# Shaping a nanobody against YrrM

A phenylalanine juts from a helix of YrrM, a putative O-methyltransferase from Bacteroidota, and our starting nanobody gathers several nonpolar side chains around its ring.

Target: MPRLLKAVQLETLKRGFTMPSDLQVGSLLRTLVASRPGGRFLELGTGLGLSLSWITEGMDPAASVISIENEQDYASFATELFADNEGVTILYTDGGRWLEQYTGPPFDLIFADTWPGKYNHLNEALALVKPGGFYVIDDMLPQPNWPEGHAERAKNLLHTLTSHDQFYVTNLAWSTGVVIAVKQSTAGFKSPWSSSGRDETE

Starting nanobody: EVQLQESGGGLVQAGGSLRLSCAASGSISRIYIMGWYRQAPGKQREVVAVIARRGAAIYVDSVKGRFTISRDNAKNTVYLQMNSLKPEDTAVYYCNVFSVRRQRIEEWGKGTLVTVSS

Predicted complex (target, then binder):
Amino acid sequence: MPRLLKAVQLETLKRGFTMPSDLQVGSLLRTLVASRPGGRFLELGTGLGLSLSWITEGMDPAASVISIENEQDYASFATELFADNEGVTILYTDGGRWLEQYTGPPFDLIFADTWPGKYNHLNEALALVKPGGFYVIDDMLPQPNWPEGHAERAKNLLHTLTSHDQFYVTNLAWSTGVVIAVKQSTAGFKSPWSSSGRDETE
Amino acid sequence: EVQLQESGGGLVQAGGSLRLSCAASGSISRIYIMGWYRQAPGKQREVVAVIARRGAAIYVDSVKGRFTISRDNAKNTVYLQMNSLKPEDTAVYYCNVFSVRRQRIEEWGKGTLVTVSS
């Protein structure tokens, strides 16, 4: 714990001039997206479109991404930025409201980079992950400017994810703090303890 | 590969104006986002303003209404017009370019000092 915290602090000081930790999360997102040919992807919190740029680099021509942004200026900026990519849909709307109202197909990967789908509406977001699909969050390690109480929120979120009965979760003490969750698939999973092919649907 | 050449920093009285410029050369057809960041003494580098190829722009709240980012795509040059300058605007200002296509390109200028005296 203290060693990992010191490593994050040292990386933050170096980032004051180069921003290398943003490259790490982006590279991870591109890698995971590339593993899902023709996949459907969701980003909650478009921002400047930097994470979205990495997602689109991992997408093939049959893949698509919906990116939700609740600030008009950011949504307009991202729409202009990705105007030539038909696989990208930017929606100017509230993420919580969108999650409540969405009735379409589930997603191969959801990246939650804002409060909706992370610190609120978590269950709605997790329900939209396909079996075998990913839920990914970052900014889970302490940052210098975290508001009061945020460390407890991050701790509680991690606890909720790791105790979820439908997800396998890995917490990476890496970059800004990344959590990768995979929704369990009932197909193809057999207990390593079963010597007789025990039926898991009992 | 992109090379950046910055100009326009200096010393100015509070309430005054400066115009920064940054010319990009090299593989410039791939530049999507150009922008300005700043770093004050003892603080982390922060975004000031960014501008997309077709003119959409984002500003940090503390400079909205005082600063204007613009770009000249024919010259691949980004400008920051800074009006109504305050001592809090004192920082090293860095030009940045970021490409969001096929190959990631992120380049920074050397920085130019802006000092606002009270």
């Amino acid at each position: 714990m203290p060693r990992l915290l010191k490593a994050v602090q040292l990386e933050t000081l170096k980032r004051g001039f180069t921003m290398p930790s943003d490259l790490q999360v982006g590279s991870l997102l591109r890698t995971l997206v590339a593993s899902r040919p023709g996949g459907r992807f969701l980003e909650l919190g478009t921002g400047l479109g930097l994470s979205l740029s990495w997602i689109t680099e991992g997408m093939d021509p049959a893949a698509s991404v919906i990116s939700i942004e609740n600030e008009q200026d950011y949504a307009s900026f991202a729409t202009e930025l990705f105007a030539d990519n038909e696989g990208v849909t930017i929606l100017y709307t509230d993420g919580g409201r969108w999650l409540e109202q969405y009735t379409g197909p589930p997603f191969d990967l959801i990246f939650a980079d804002t409060w909706p789908g992370k610190y609120n509406h978590l269950n709605e977001a997790l329900a939209l992950v396909k079996p075998g699909g990913f839920y990914v969050i970052d900014d889970m390690l302490p940052q210098p400017n975290w508001p009061e109480g945020h460390a407890e929120r991050a701790k509680n979120l991690l606890h909720t994810l790791t105790s979820h009965d439908q997800f396998y979760v890995t917490n990476l003490a890496w970059s800004t703090g990344v959590v990768i969750a995979v929704k369990q698939s009932t197909a193809g999973f057999k207990s390593p303890w079963s010597s007789s092919g025990r039926d898991e649907t009992e | 590969e992109v090379q950046l050449q910055e100009s326009g920093g200096g010393l100015v009285q509070a309430g005054g104006s400066l115009r920064l410029s940054c010319a990009a050369s090299g593989s410039i057809s791939r530049i999507y986002i150009m922008g300005w960041y700043r770093q004050a003494p003892g603080k982390q580098r922060e975004v000031v303003a960014v501008i997309a190829r077709r003119g959409a722009a984002i500003y940090v709240d503390s400079v909205k209404g005082r600063f204007t980012i613009s770009r000249d795509n024919a010259k691949n040059t980004v400008y920051l017009q800074m009006n109504s300058l305050k001592p809090e605007d004192t920082a090293v200002y860095y030009c940045n370019v970021f490409s969001v296509r096929r190959q990631r390109i992120e380049e920074w200028g050397k920085g130019t000092l802006v000092t606002v005296s009270s």

That ring is target F77, modelled against binder I33 in CDR1 and V50, A52, A56 and I58 in CDR2. CDR3 reaches target L50, S53, W54, E57 and L81. Numbering runs sequentially along each chain, without an antibody scheme. Every verdict on binding is a prediction from a modelled interface, so structures and outcomes alike are computed rather than measured.

Each mutant builds on the running best, initially the starting nanobody.

## A52→P

Problem: Might you tell me whether A52→P weakens binding?

Solution: Yes, it is predicted to bind far more weakly. Binder A52 rests against target F77 and E80, whereas the mutant finds no reliable pose. Proline may distort the backbone or crowd a snug space. We keep alanine.

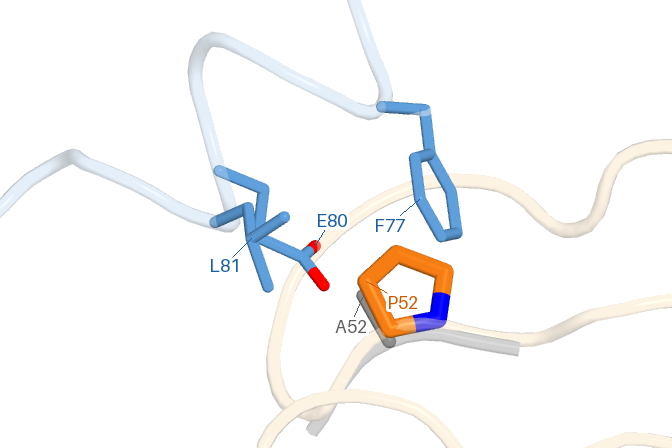
A52→P laid onto the earlier pose, with the old side chain gray, the new one orange, and target F77, E80 and L81 blue. In every panel, a dashed line is a polar contact in that particular model; the text counts only contacts that most of the models share.

## A56→H + F98→H + R104→M + E106→I

Problem: If built, would this mutant beat the running best?

Solution: Probably not; it is expected to fall short. Binder A56 originally meets target F77 and E80, while binder F98 and R104 meet target L50 and W54 respectively; binder E106 is peripheral. The mutant cannot be placed confidently, and we drop it without knowing which swap is responsible.

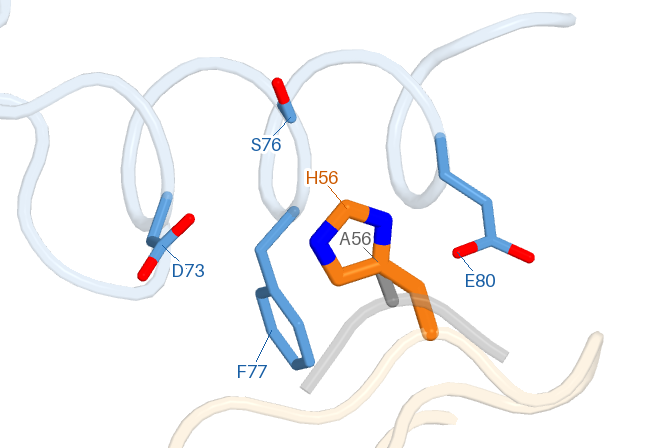
A56→H beside target D73, S76, F77 and E80.

## A52→Q

Problem: Is A52→Q neutral for binding?

Solution: No, it is predicted to be highly detrimental. Alanine's fit against target F77 and E80 gives way to an uncertain pose. Both proline and glutamine outsize alanine, suggesting that there is little room here. Alanine stays.

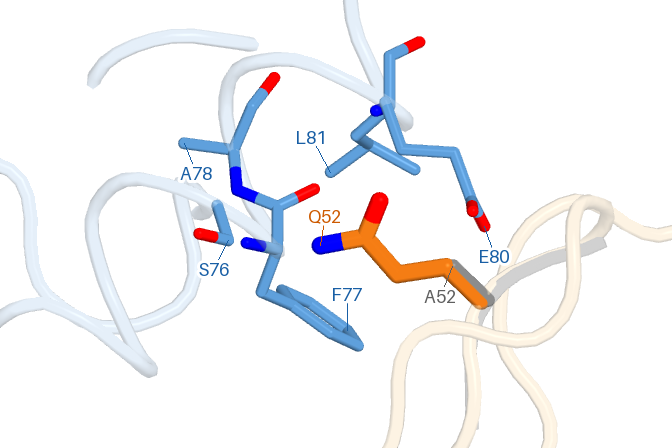
A52→Q laid onto the earlier pose, near target S76, F77, E80 and L81.

## R101→S

Problem: What is the binding outcome of R101→S?

Solution: A predicted improvement, making this the running best. Arginine only grazes target E57 and D84, and serine grazes E57. The nanobody shifts, however, bringing its I33 and F98 onto target F17 and its V50 onto target L13. The benefit plausibly comes from this added nonpolar packing.

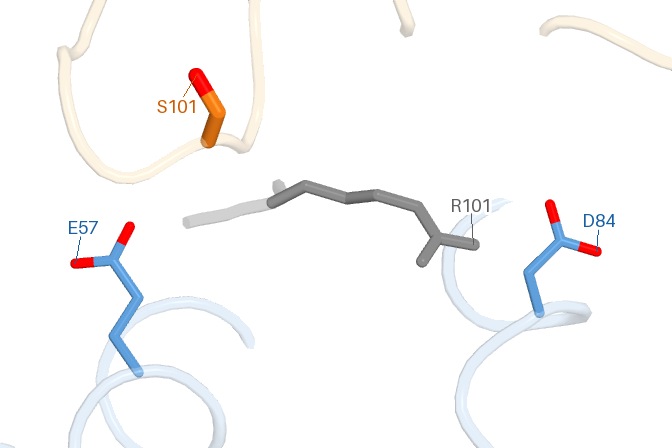
R101→S with target E57 and D84.

## Y32→N + R104→L

Problem: I wonder, does this pair make a weaker binder?

Solution: Yes, a far weaker one in the model, so we discard it. Binder Y32 only brushes target L81, but binder R104 hydrogen-bonds to target S53, lies against W54 and forms a salt bridge with E57. Leucine cannot supply those polar links. That makes it the likelier culprit, though the mutant offers no dependable pose to inspect.

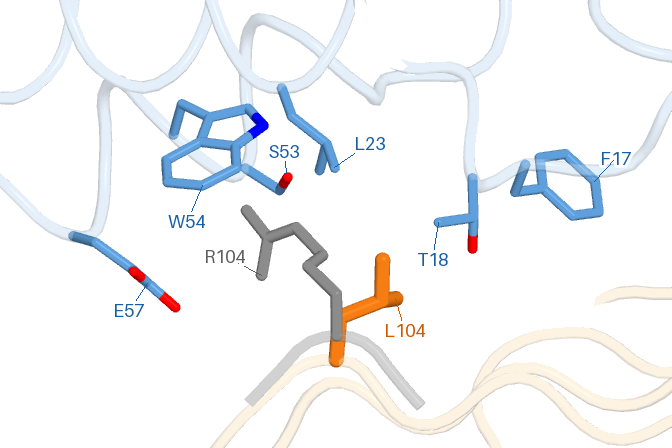
R104→L laid onto the earlier pose, near target S53, W54 and E57.

## N96→S + F98→L + R104→S + E106→A

Problem: Suppose we build this mutant: does it outdo the running best?

Solution: Probably not; it is computed to fall far short. Binder position 96 stays marginal, while position 98 keeps target F17 but loses L50. Binder S104 gives up arginine's hold on target S53, W54 and E57, and binder A106 lacks glutamate's hydrogen bonds to target F17 and T18. Any of these losses could contribute, and no swap is kept.

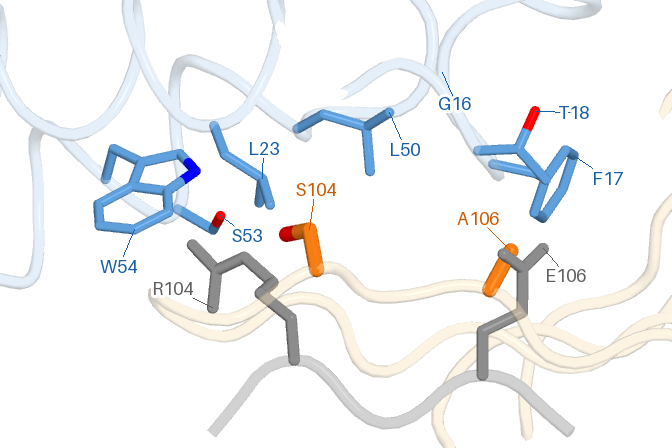
R104→S + E106→A with target F17, T18, S53 and W54.

## R104→L

Problem: Is R104→L neutral on its own?

Solution: No, the predicted harm is large, and we set it aside. Where arginine engages target S53, W54 and E57, leucine finds no lasting partner. The pose moves, and binder Y37 leaves target L13 and K14. Arginine appears to anchor this particular arrangement.

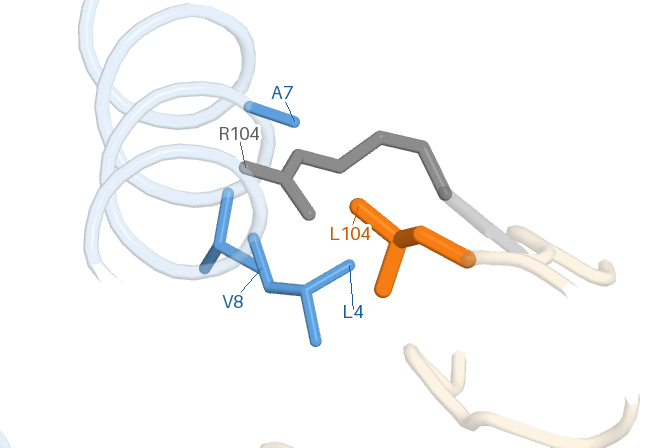
R104→L with the old binder laid onto the new pose, showing target L4, A7 and V8.

## F98→M + V100→S

Problem: What does this pair do to binding?

Solution: We get a large predicted reduction and keep neither swap. Binder M98 retains target F17 but loses L50, and binder S100 abandons valine's contacts with target S53 and L81. A small polar side chain probably covers that leucine poorly, although the two swaps are not separated.

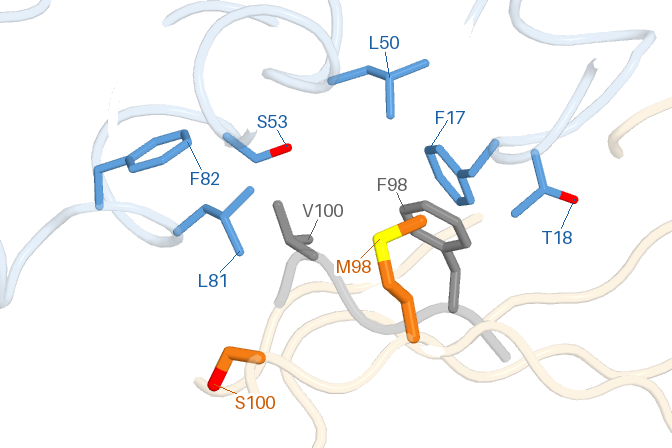
F98→M + V100→S with target F17, L50, S53 and L81.

## I31→N + Y32→N + V50→P + S101→R

Problem: Can you tell me whether these swaps weaken binding?

Solution: In fact they are predicted to strengthen it, and all carry forward. In a shifted pose, binder N31 hydrogen-bonds to the backbone of target L81, where isoleucine has no steady contact. Binder P50 keeps valine's partners, target L13 and F77, and trades F17 for L10. Binder N32 and the restored R101 make little or no contact. The amide's bond and proline's nonpolar ring may both help, but neither is tested alone.

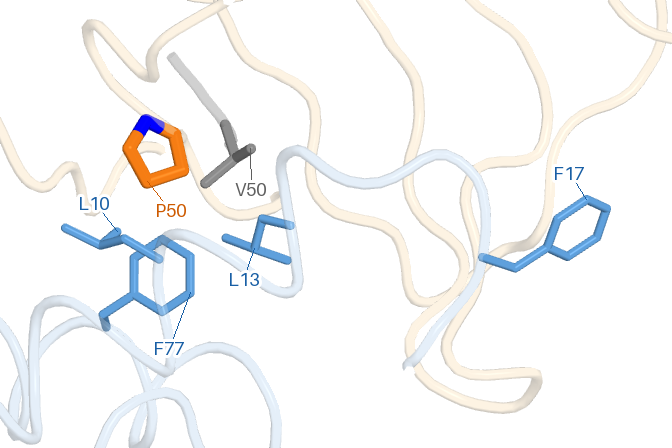
V50→P with target L10, L13, F17 and F77.

## I33→L + A57→G + R104→K + I105→F

Problem: Would this combination bind better than the running best?

Solution: Probably not; it is expected to trail badly. Binder L33 keeps target F77 but loses isoleucine's reach to L13 and L81. Binder position 105 moves from target R15 and G16 to L13, G16 and F17. Binder positions 57 and 104 hardly meet the target before or after. Lost packing at binder position 33 is one plausible cause, and we drop the set.

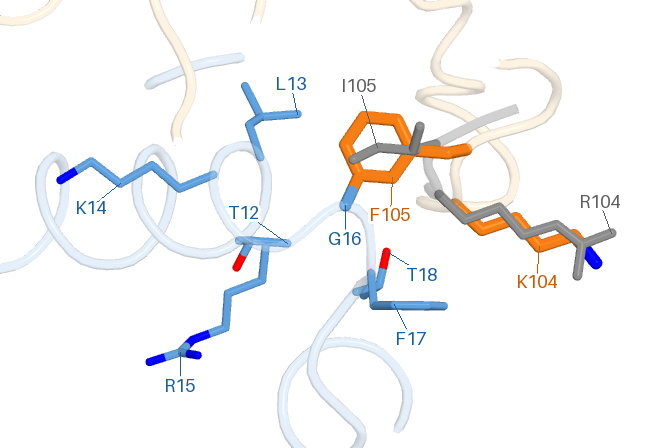
I105→F + R104→K beside target residues T12 through T18.

## S99→N + R104→L

Problem: Is this pair neutral as far as binding goes?

Solution: No, it is predicted to be beneficial and becomes the running best. Binder R104 now merely skims target G16, as does leucine, so there is no longer a salt bridge to lose. That may explain why the swap is now tolerated. Binder position 99 has no steady contact either way. Elsewhere, binder A56 gains target S76, and binder Q103 trades target S53 and W54 for T18. The swapped residues' own contacts do not explain the gain.

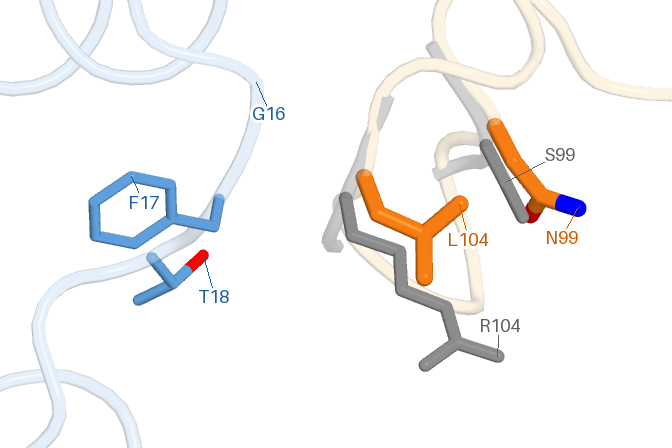
R104→L + S99→N with target G16, F17 and T18.

## I51→L

Problem: What outcome do you expect from I51→L?

Solution: A large computed reduction in binding, so isoleucine stays. Both side chains only brush target F77, yet the mutant loses binder N31's and R45's hydrogen bonds to target L81 and K14, plus binder I33's contact with target L13. Moving the side chain's branch may disturb how the loops are supported.

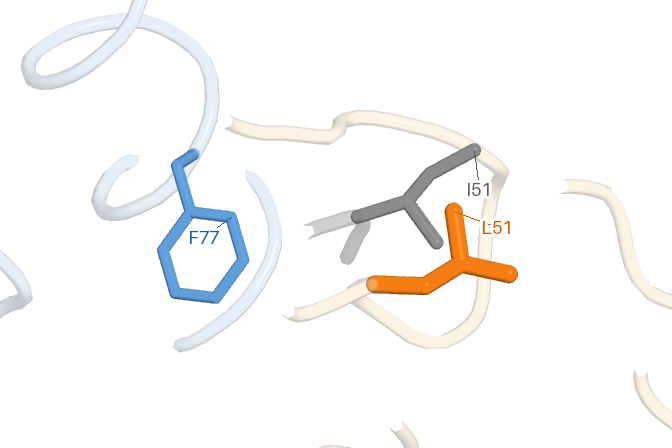
I51→L near target F77.

## Q103→W

Problem: I wonder whether Q103→W gives us a weaker binder?

Solution: Yes, much weaker by prediction. Glutamine hydrogen-bonds to target T18 and the backbone of L50. Tryptophan instead spreads over target F17, L48, G49 and L50, with a backbone bond to F17, while binder N96 and I105 lose hydrogen bonds. Its bulk seems to disrupt the surrounding polar network, and we keep glutamine.

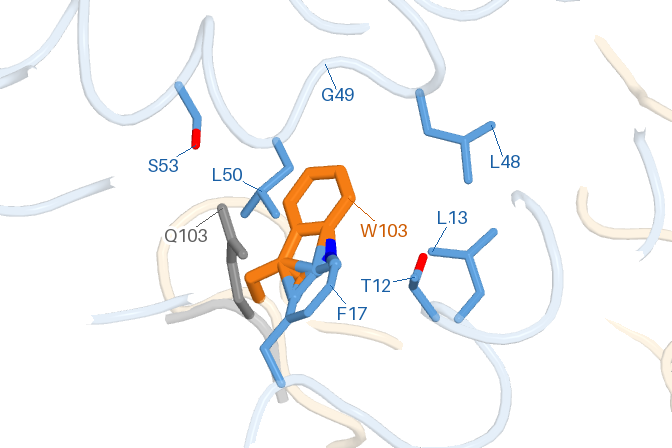
Q103→W with target F17, L48, G49 and L50.

## R54→G

Problem: If we made R54→G, would it beat the running best?

Solution: Most likely, yes, according to the model, and we adopt it. Glycine gives up arginine's packing against target E80 but preserves the backbone hydrogen bond, which needs no side chain. Its flexibility may ease the CDR2 turn. Farther away, binder V47 gains target K14, and binder Q103 adds a backbone bond to target T18.

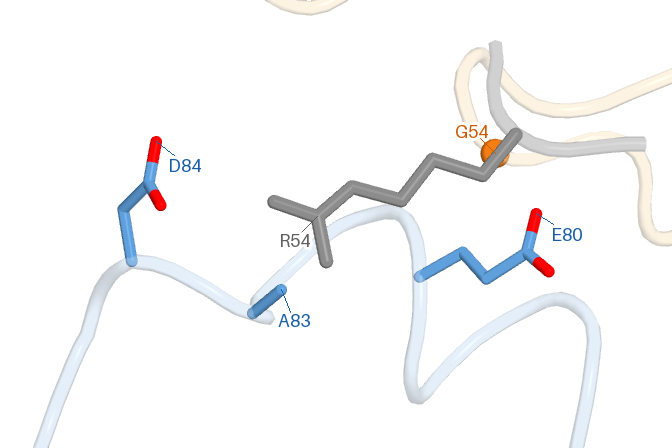
R54→G with target E80, A83 and D84.

## I58→L

Problem: Is I58→L a neutral swap?

Solution: No, it is predicted to be very damaging, and isoleucine stays. Both side chains meet target D73, Y74 and F77, so the local contacts give no explanation. Elsewhere, binder R53 loses its salt bridge to target D84, and binder I33 and A56 lose target L13 and S76, suggesting that leucine's shape alters the wider fit.

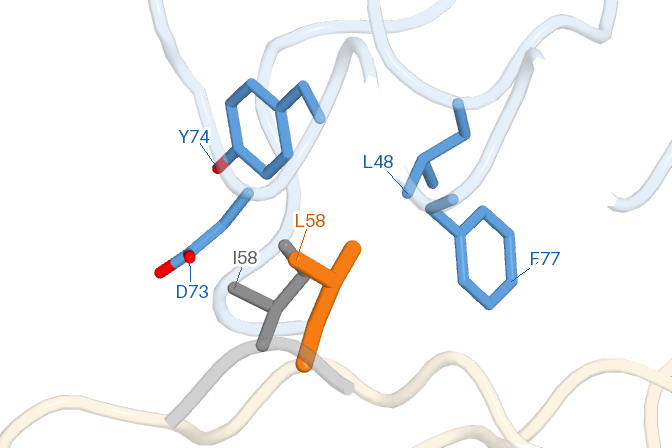
I58→L with target L48, D73, Y74 and F77.

## I33→A

Problem: What happens to binding with I33→A?

Solution: A large predicted reduction, so we reject it. Isoleucine spans target L13, F77 and L81, while alanine reaches only F77. Binder N31's hydrogen bond and R53's salt bridge also disappear. Leucine loses the same reach in its earlier combination, so shape probably matters as well as size.

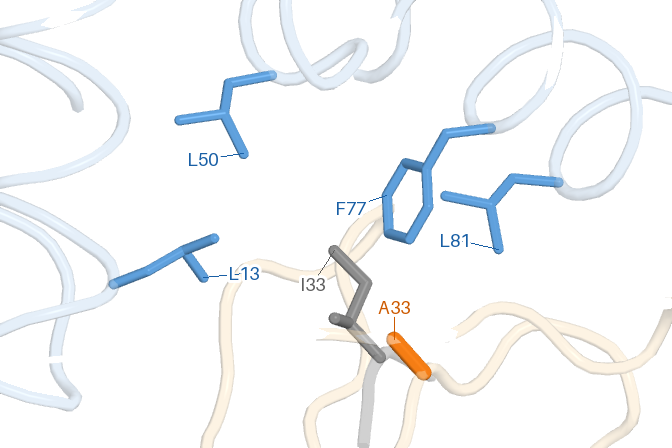
I33→A with target L13, L50, F77 and L81.

## What YrrM wants from a binder

The overall best carries I31→N + Y32→N + V50→P + R54→G + S99→N + R104→L. Its interface is modelled confidently, and it is predicted to bind far better than the start.

Final nanobody: EVQLQESGGGLVQAGGSLRLSCAASGSISRNNIMGWYRQAPGKQREVVAPIARGGAAIYVDSVKGRFTISRDNAKNTVYLQMNSLKPEDTAVYYCNVFNVRRQLIEEWGKGTLVTVSS

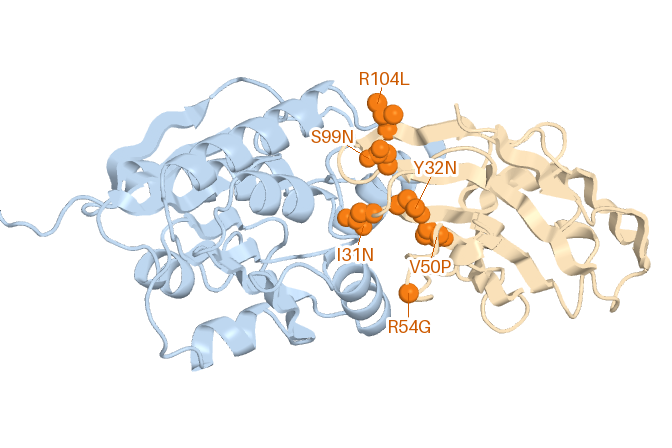
The final complex, with the target pale blue, the binder pale orange and side chains that differ from the start as orange spheres.

The predictions favor closely fitted nonpolar side chains around target F77 and nearby L10, L13 and L81. In the binder, that means isoleucine at 33 and 58, a small alanine at 52, and I51 in apparent support. Binder P50, F98 and V100 extend the packing, though none is tested alone.

The favored design surrounds this patch with polar links. The backbone of binder residues 54 to 56 bonds to target E80, with glycine preferred over arginine at 54. Binder R30 and R53 pair with target D84, and binder R101 with target E57. Binder N31 bonds to target L81, and binder Q103 to target T18 and L50.

The predictions discourage enlarging binder position 52, shrinking 33, putting tryptophan at 103, or treating leucine as interchangeable with isoleucine. At binder position 104, they favor arginine while it engages target S53, W54 and E57, and accept leucine in a pose where those contacts are already gone.